# Designing a minibinder against the copper chaperone PCu(A)C

The target was the copper chaperone PCu(A)C from a Gammaproteobacteria bacterium.

Target sequence: MKSFLLSLLLCSWSLLACADPAIQVENAWVREAPPGAQMMAAYMTLKNTGSSDVTLENITSPTFRMVMLHKSVIVDGVARMSHQDSLPIPAGTSVALEPGSYHLMMPAPEQRLHSGDLVEFNLQFADGGTVRVQAIVRKKP

Starting minibinder: MKIKEIVEKQFKEFLKKYGNVDKKIIEEFKKYYVKYLFKGRKDEDFEKVTKLGKKLVKLNPKIQKQINLFYAIIYDYPPEIDEEEEEEQ

Here is the predicted structure of the unmutated complex.
Amino acid sequence: MKSFLLSLLLCSWSLLACADPAIQVENAWVREAPPGAQMMAAYMTLKNTGSSDVTLENITSPTFRMVMLHKSVIVDGVARMSHQDSLPIPAGTSVALEPGSYHLMMPAPEQRLHSGDLVEFNLQFADGGTVRVQAIVRKKP
Amino acid sequence: MKIKEIVEKQFKEFLKKYGNVDKKIIEEFKKYYVKYLFKGRKDEDFEKVTKLGKKLVKLNPKIQKQINLFYAIIYDYPPEIDEEEEEEQ
């Protein structure tokens, strides 16, 4: 009798912990910037291994004052950069944040980051789920 | 690819919009930006780019987004890509 009640409570707890790792983050890195850089860029691949569409809505990091999602495009031979309020990631697909496409931009912190340093990003999704990401600072992919 | 053409058009647009206020500083920013991007990516040239970018933003804060775009272009064309266009081996 009590074992079945405990099972029901565990099921309820599982519903509260619905942040399943349906999003796998691969190759997360921050580009080491030259001395004096005002802005830094970060990249990663977001793989939706689940059966439901998800939407990335916000990104934070204790290392950076703010983190912005942008997309680079060329329009009539001129580079444009547009802010992205969110990033849909359909079920079973991958979205790459990479040079020349989607990327993260952050104001450079006062203390310079060097290759080998670790940076934490917190990804926040529309369904309330979160994913913690460790990115490494390096000069190239 | 035509990164040189993109950069040329980028500065034409930038000068058209902001050249009346800060033309001399923008031309100096362009000089070091182009030198950095196409002439070896030396840290000393990048330092001049950032100093001039800060000066432009201080004179006209509305330019900050365009300065950030110039930095994003630099990140889109890292040194590893330039080696393919360098004089052969």
């Amino acid at each position: 009798m009590k074992s079945f009640l405990l099972s029901l409570l565990l099921c309820s707890w599982s519903l509260l912990a619905c942040a399943d790792p349906a999003i796998q983050v691969e190759n997360a890195w921050v580009r080491e910037a030259p001395p004096g850089a005002q802005m830094m860029a970060a990249y990663m691949t977001l793989k939706n291994t689940g059966s439901s569409d998800v939407t990335l809505e916000n990104i934070t990091s204790p290392t950076f004052r703010m983190v912005m999602l942008h997309k680079s495009v060329i329009v009539d031979g001129v580079a444009r950069m547009s802010h992205q309020d969110s990033l849909p990631i359909p079920a079973g697909t991958s979205v790459a944040l990479e040079p020349g496409s989607y990327h993260l931009m952050m104001p450079a912190p006062e203390q310079r980051l060097h290759s080998g340093d670790l940076v934490e990003f917190n990804l926040q999704f529309a369904d309330g789920g979160t994913v913690r990401v460790q990115a490494i600072v390096r000069k190239k992919p | 690819m035509k990164i040189k053409e993109i950069v040329e058009k980028q500065f034409k647009e930038f000068l058209k919009k902001y050249g009346n206020v800060d033309k001399k500083i923008i031309e100096e920013f362009k000089k070091y930006y182009v030198k950095y991007l196409f002439k070896g990516r030396k840290d000393e040239d990048f330092e001049k780019v950032t100093k001039l970018g800060k000066k432009l933003v201080k004179l006209n804060p509305k330019i900050q987004k365009q300065i950030n775009l110039f930095y994003a272009i630099i990140y889109d064309y890292p040194p590893e890509i330039d080696e393919e266009e360098e004089e052969e081996q």

All structures and effects described here came from computation, and none was measured in an experiment.

## Helices 3 and 4 and the target's P34 to Q38 loop

The first candidate carried two mutations in the binder, K to S at position 54 and P to K at position 78. K54 had rested against the target's Q38, while P78 only grazed the target's R31. The pair was predicted to be strongly deleterious, and no reliable binding pose emerged. Serine may have been too short to reach Q38, or lysine repelled by R31.

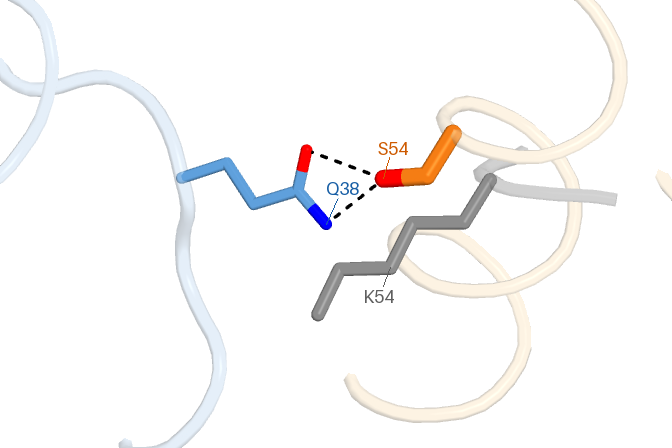
K to S at binder position 54 beside the target's Q38, with the old side chain in gray, the new one in orange and target residues in blue. Dashes in these pictures mark polar contacts in a single prediction; some don't hold up in repeat predictions, and the text doesn't count them.

With the starting design still the template, the next candidate changed D to H at position 43 and K to Q at position 54, residues that touched the target's P35 and Q38, respectively. This was predicted to weaken binding. The histidine lay against P34 instead, and the glutamine still met Q38, so the contacts offered little explanation.

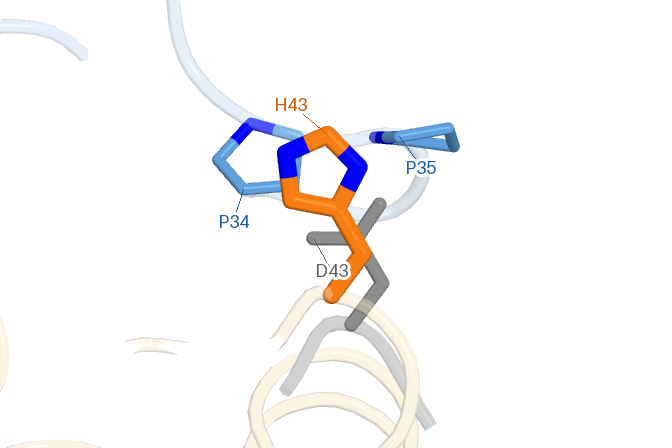
D to H at binder position 43, with the target's P34 and P35.

Then came F to K at position 46 and E to I at position 47. F46 had covered the target's P34 and A37, and E47 brushed P35. Binding was predicted to weaken sharply, and the complex could not be modelled with confidence. Proline and alanine offer a nonpolar surface, which probably suited an aromatic ring better than a charged lysine.

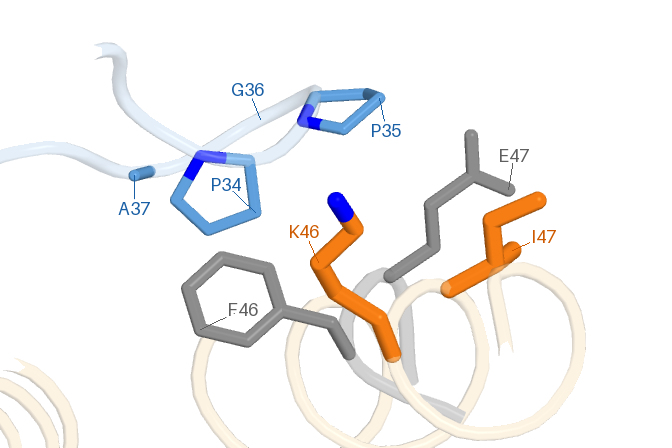
F to K at binder position 46 and E to I at 47, with the target's P34 to A37.

Another candidate combined D to S at position 43, which sat against the target's P35, with D to F at position 76, which hydrogen-bonded to the backbone of the target's G100. It was predicted to be highly deleterious, leaving the pose uncertain. A phenylalanine side chain cannot make that bond, which may have contributed.

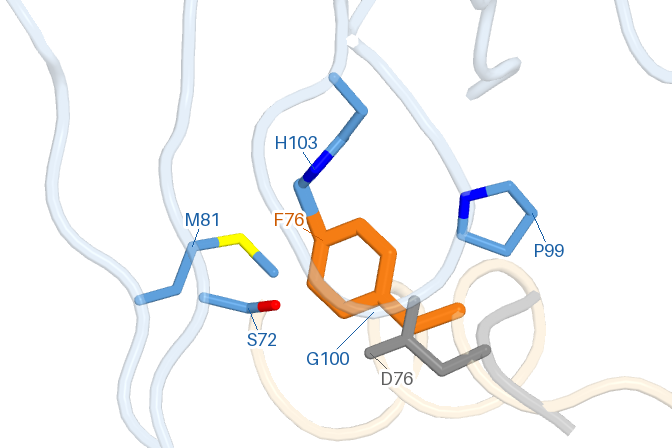
D to F at binder position 76, with the target's S72, M81, P99, G100 and H103.

Two conservative mutations followed, E to D at position 47 and I to V at position 73. E47 lay at the edge of the target's P35, and I73 pressed against its A79. They were predicted to weaken binding greatly, with no dependable pose. Each removed just one carbon, so a snug fit against A79 may have mattered, though the effects could not be separated.

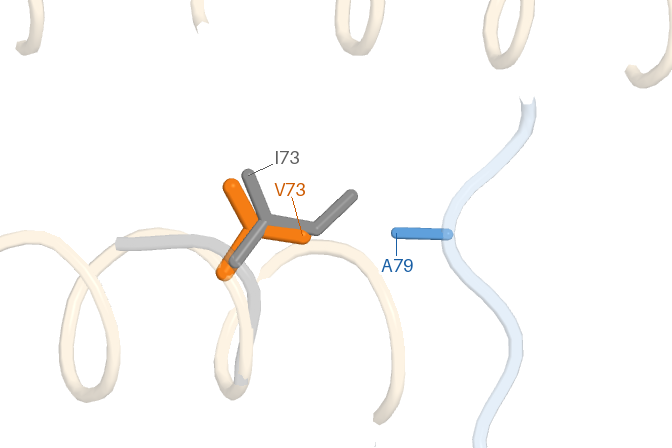
I to V at binder position 73, with the target's A79.

The next mutations were K to E at position 9, F to T at position 46 and P to R at position 78. The old residues touched the target's G77, its P34 and A37, and, lightly, its R31. The set was predicted to be strongly deleterious. E9 still met G77, but T46 reached only P34, and R78 lay against the target's P99. The binder's Y71 also lost its hydrogen bond to Q38. Reduced cover of the loop was one plausible cause.

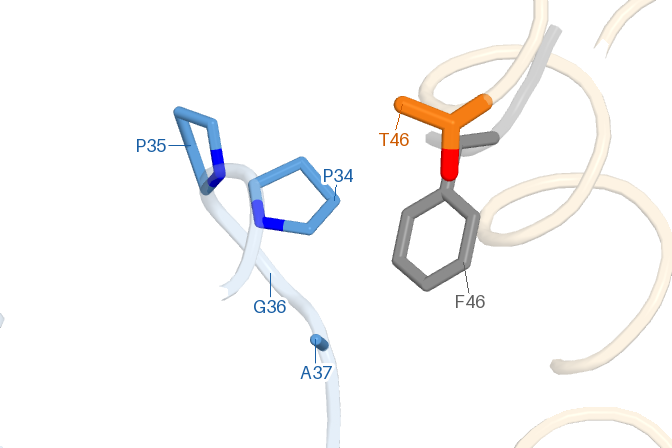
F to T at binder position 46, with the target's P34 to A37.

## Helix 1, the target's I74 to R80 stretch and the surrounding contacts

One candidate brought together I to V at position 6, Y to F at position 33 and T to A at position 50. I6 had leaned on the target's I74 and T50 on its G36, while Y33 made no lasting contact. The combination was predicted to be beneficial and became the template. V6 kept the I74 contact, and A50 only skimmed G36. The binder's Y71 now touched A37 and bonded to the backbone of Q38 instead of its side chain, and the binder's D76 gained a hydrogen bond to the target's S72. Smaller side chains may have let the surfaces settle together.

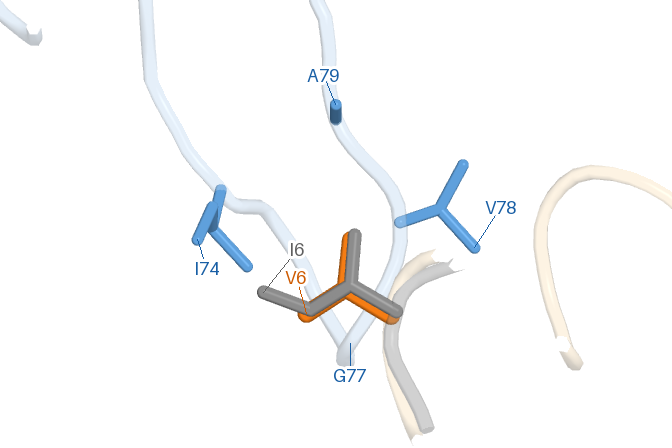
I to V at binder position 6, with the target's I74, G77, V78 and A79.

On this template came M to Q at position 1, Q to L at position 10 and E to V at position 47. M1 had no regular partner and E47 grazed the target's P35, but Q10 hydrogen-bonded to the backbone of the target's A79. The change was predicted to be deleterious. L10 hardly reached A79, and the binder's K9 left G77. Leucine lacks an amide, so the missing backbone bond was a likely cost.

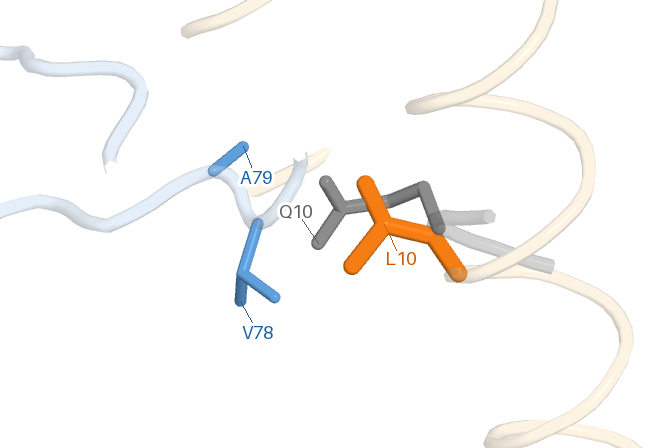
Q to L at binder position 10, with the target's V78 and A79.

The following candidate changed Q to N at position 10, again replacing the partner of A79, and P to E at position 78, where the proline now rested on the target's R31. It was predicted to strengthen binding, and both mutations were carried forward. N10 preserved the backbone bond and also touched the target's V78, while E78 formed a salt bridge with R31. The binder's K9 gained a bond to the backbone of the target's D76. Either the shorter amide or the complementary charge could have helped.

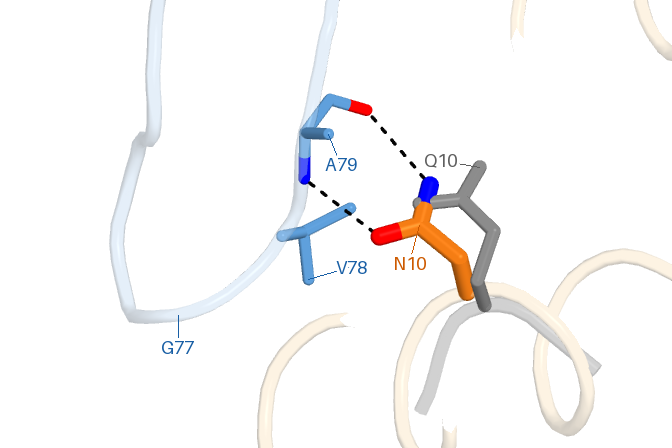
Q to N at binder position 10, with the target's G77, V78 and A79.

## The target's R31 to A41 segment

Next were A to F at position 50, which lightly touched the target's G36 to Q38, and E to R at position 78, the partner of R31. Binding was predicted to become much weaker. F50 made more contact with the loop, but the binder's F46 lost A37, and R78 placed a positive charge beside R31. Repulsion and crowding probably outweighed the added contact.

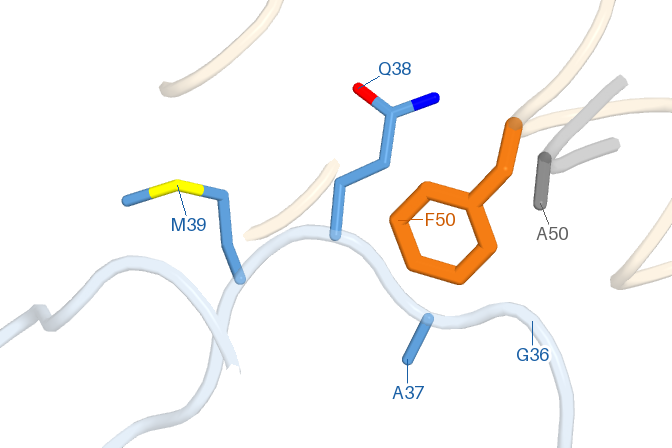
A to F at binder position 50, with the target's G36 to M39.

Three mutations were then combined: V to L at position 6, A to L at position 50 and N to M at position 68. V6 had fitted against the target's I74, G77 and A79, A50 skirted the loop at G36, and N68 touched the target's M39. They were predicted to be severely deleterious, and no convincing pose was found. Every replacement was larger, suggesting too little room at one site or more.

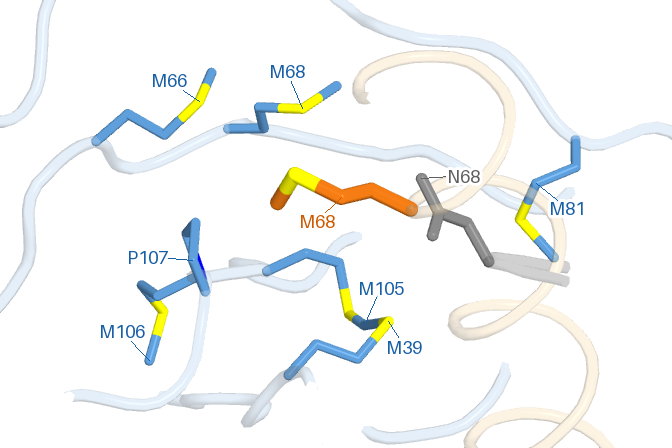
N to M at binder position 68, with target residues including M39, M81 and M105.

Another candidate changed F to Y at position 46 and Y to W at position 75. F46 covered the target's P34 and A37. Y75 lay on its R31, M40 and A41 and hydrogen-bonded to R31 and the M39 backbone. The pair was predicted to be neutral, and the template was kept. Y46 retained its contacts. W75 extended to the target's H103 and M105 but gave up the M39 bond, while the binder's Y71 lost A37 and its Q38 bond. Gains and losses may have cancelled.

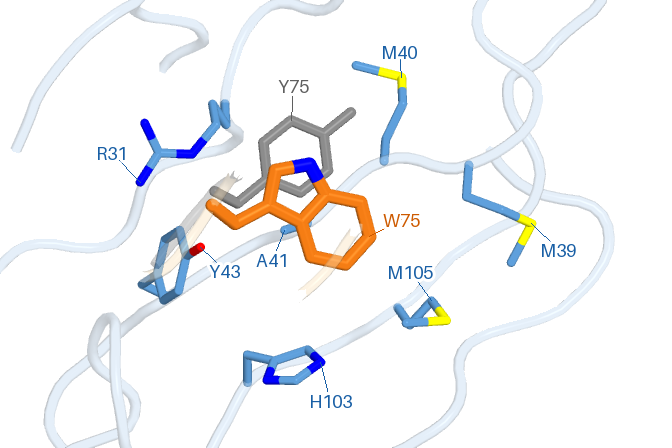
Y to W at binder position 75, with the target's R31, M39 to A41, Y43, H103 and M105.

## The target's A79 to M81 strand and the flanking contacts

The next set was E to D at position 13, A to H at position 50 and L to A at position 69. E13 had formed a salt bridge with the target's R80, A50 skimmed the G36 loop, and L69 lay across A79 and R80. It was predicted to weaken binding substantially. Neither D13 nor A69 kept a stable contact, H50 only grazed G36, and the binder moved to a different pose. The shortened side chains were probably unable to hold the strand.

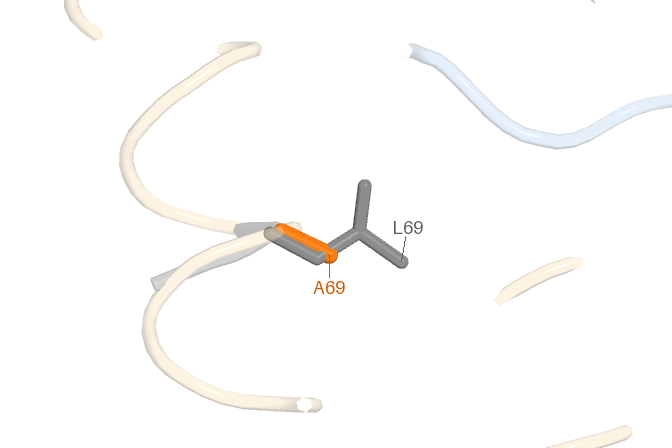
L to A at binder position 69, with the old binder laid onto the new pose and no target residue near enough to draw.

Then came I to D at position 73, E to A at position 78 and D to F at position 82. I73 rested on the target's A79, E78 paired with its R31, and D82 had no consistent contact. These were predicted to be strongly deleterious. D73 found a hydrogen bond to the backbone of the target's M81, but A78 scarcely touched R31, and the binder's L69 lost A79. The new bond apparently could not replace nonpolar packing and a salt bridge.

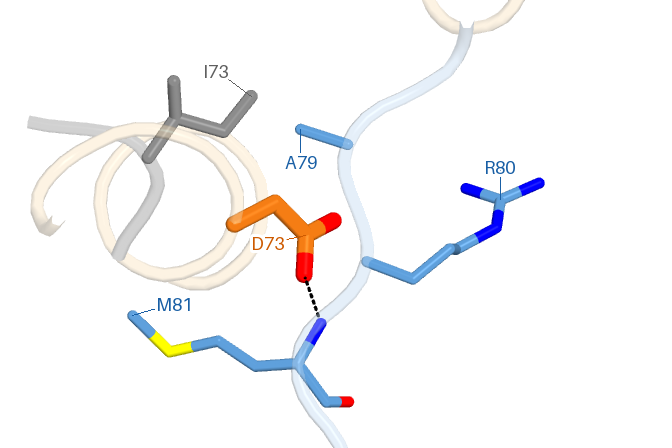
I to D at binder position 73, with the target's A79 to M81 and the old binder laid onto the new pose.

A further candidate changed F to R at position 46, E to P at position 47 and E to K at position 78. The old residues met the target's P34 and A37, the edge of P35, and R31, respectively. A large weakening of binding was predicted, without a trustworthy pose. The aromatic ring was gone, proline could have disturbed helix 3, and lysine reversed the charge facing R31. Any of these might have sufficed.

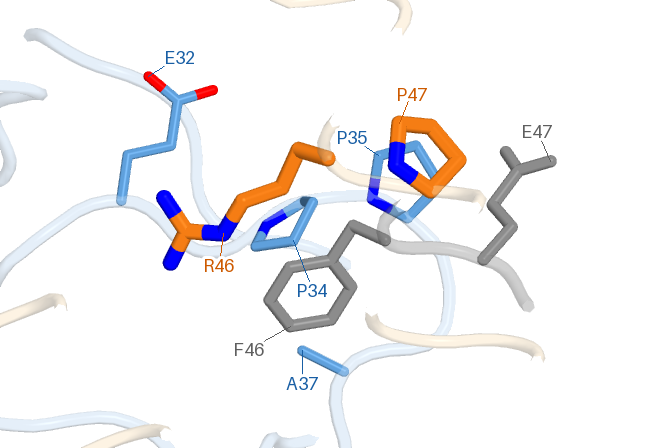
F to R at binder position 46 and E to P at 47, with the target's E32, P34, P35 and A37.

The mutations N to D at position 10, F to T at position 46 and L to M at position 69 came next. N10 had bonded to the target's A79 backbone, F46 covered P34 and A37, and L69 touched A79 and R80. The trio was predicted to be highly deleterious. D10 kept its contacts, but T46 again missed A37, M69 traded R80 for M81, and the binder's E13 lost its salt bridge to R80. A looser hold on both loop and strand was the likely reason.

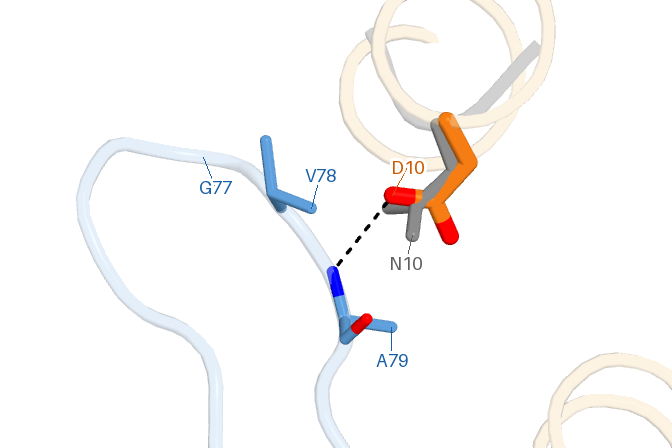
N to D at binder position 10, with the target's G77, V78 and A79.

## Helix 4 and its partners, from the target's R31 to I74

One candidate changed I to F at position 63 and P to D at position 79, neither of which had a persistent contact with the target. It was predicted to strengthen binding and became the template. F63 stayed clear of the target, while D79 joined E78 in pairing with the target's R31. That salt bridge was the most visible explanation, although an effect of F63 on the binder's fold could not be excluded.

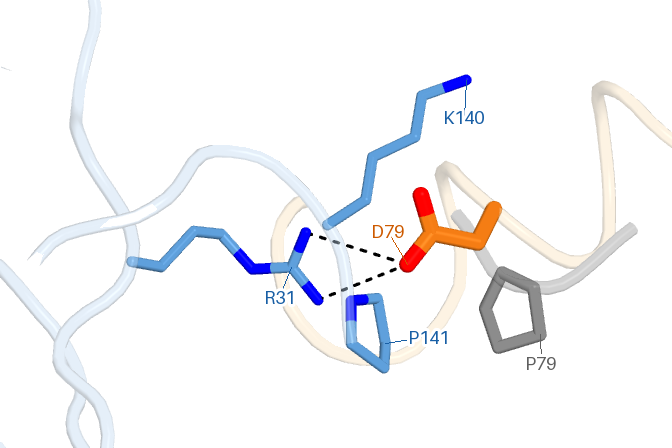
P to D at binder position 79, with the target's R31, K140 and P141.

This template received K to S at position 54, which touched the target's Q38, and Y to E at position 75, which lay across its R31 and M39 to A41. The pair was predicted to be severely deleterious, and the pose became uncertain. Despite the nearby arginine, glutamate was probably a poor substitute for a broad ring on this largely nonpolar patch, though S54 may have shared the blame.

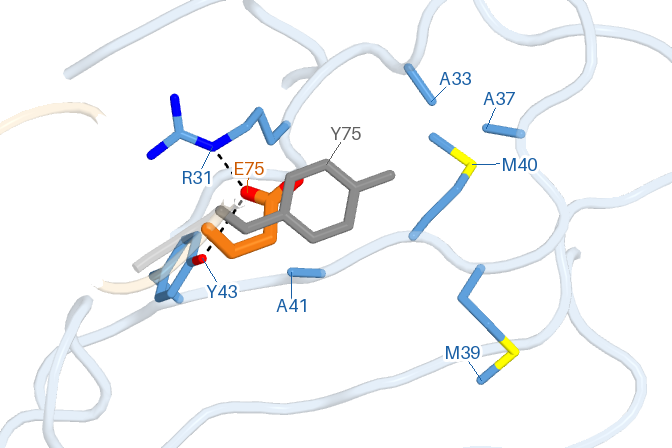
Y to E at binder position 75, with target residues including R31 and M39 to A41.

Another candidate combined V to S at position 6, F to V at position 46 and Y to T at position 77. V6 had contacted the target's I74, G77 and A79, F46 its P34 and A37, and Y77 its I74. Binding was predicted to weaken greatly. S6 hydrogen-bonded to the A79 backbone, but neither it nor T77 packed on I74, and V46 reached only P34. Lost nonpolar contact seemed to outweigh the new bond.

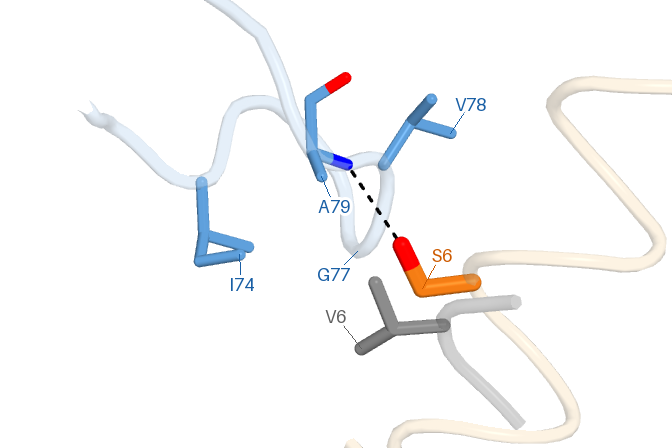
V to S at binder position 6, with the target's I74, G77, V78 and A79.

## The interface as a whole

The best design carried V6, N10, F33, A50, F63, E78 and D79. It was predicted to bind far more strongly than the starting design, with a confidently modelled interface.

Final minibinder: MKIKEVVEKNFKEFLKKYGNVDKKIIEEFKKYFVKYLFKGRKDEDFEKVAKLGKKLVKLNPKFQKQINLFYAIIYDYEDEIDEEEEEEQ

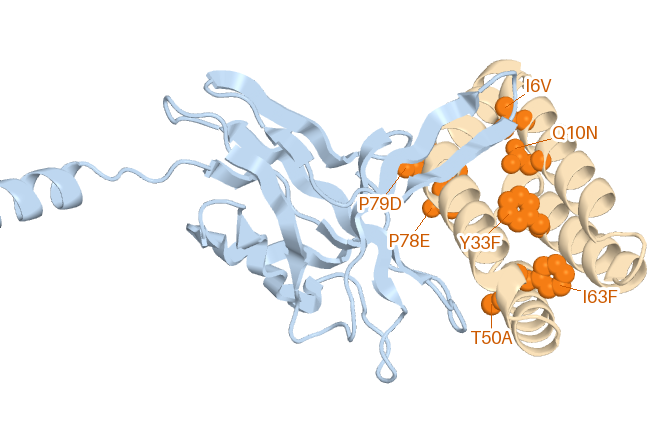
The final complex, with the target in pale blue, the binder in pale orange and the side chains that differ from the start as orange spheres.

Because mutations always came in groups, the preferences at single positions remained inferences. The predictions favored acidic residues at binder positions 78 and 79, facing the target's R31, and disfavored positive charge at 78. Along the target's loop and the adjoining strand, they favored aromatic rings at binder positions 46 and 75 and a small residue at 50, with the binder's K54 and Y71 retained against Q38.

Against the target's I74 to R80 stretch, they favored nonpolar packing from the binder's V6, L69, I73 and Y77, an amide at position 10 for the A79 backbone, and a glutamate at 13 long enough to reach R80. The binder's D76 supplied hydrogen bonds to the target's S72 and G100. The changes to avoid, by these predictions, were adding bulk at position 50, removing the rings at 46 or 75, and giving up nonpolar packing for an isolated hydrogen bond.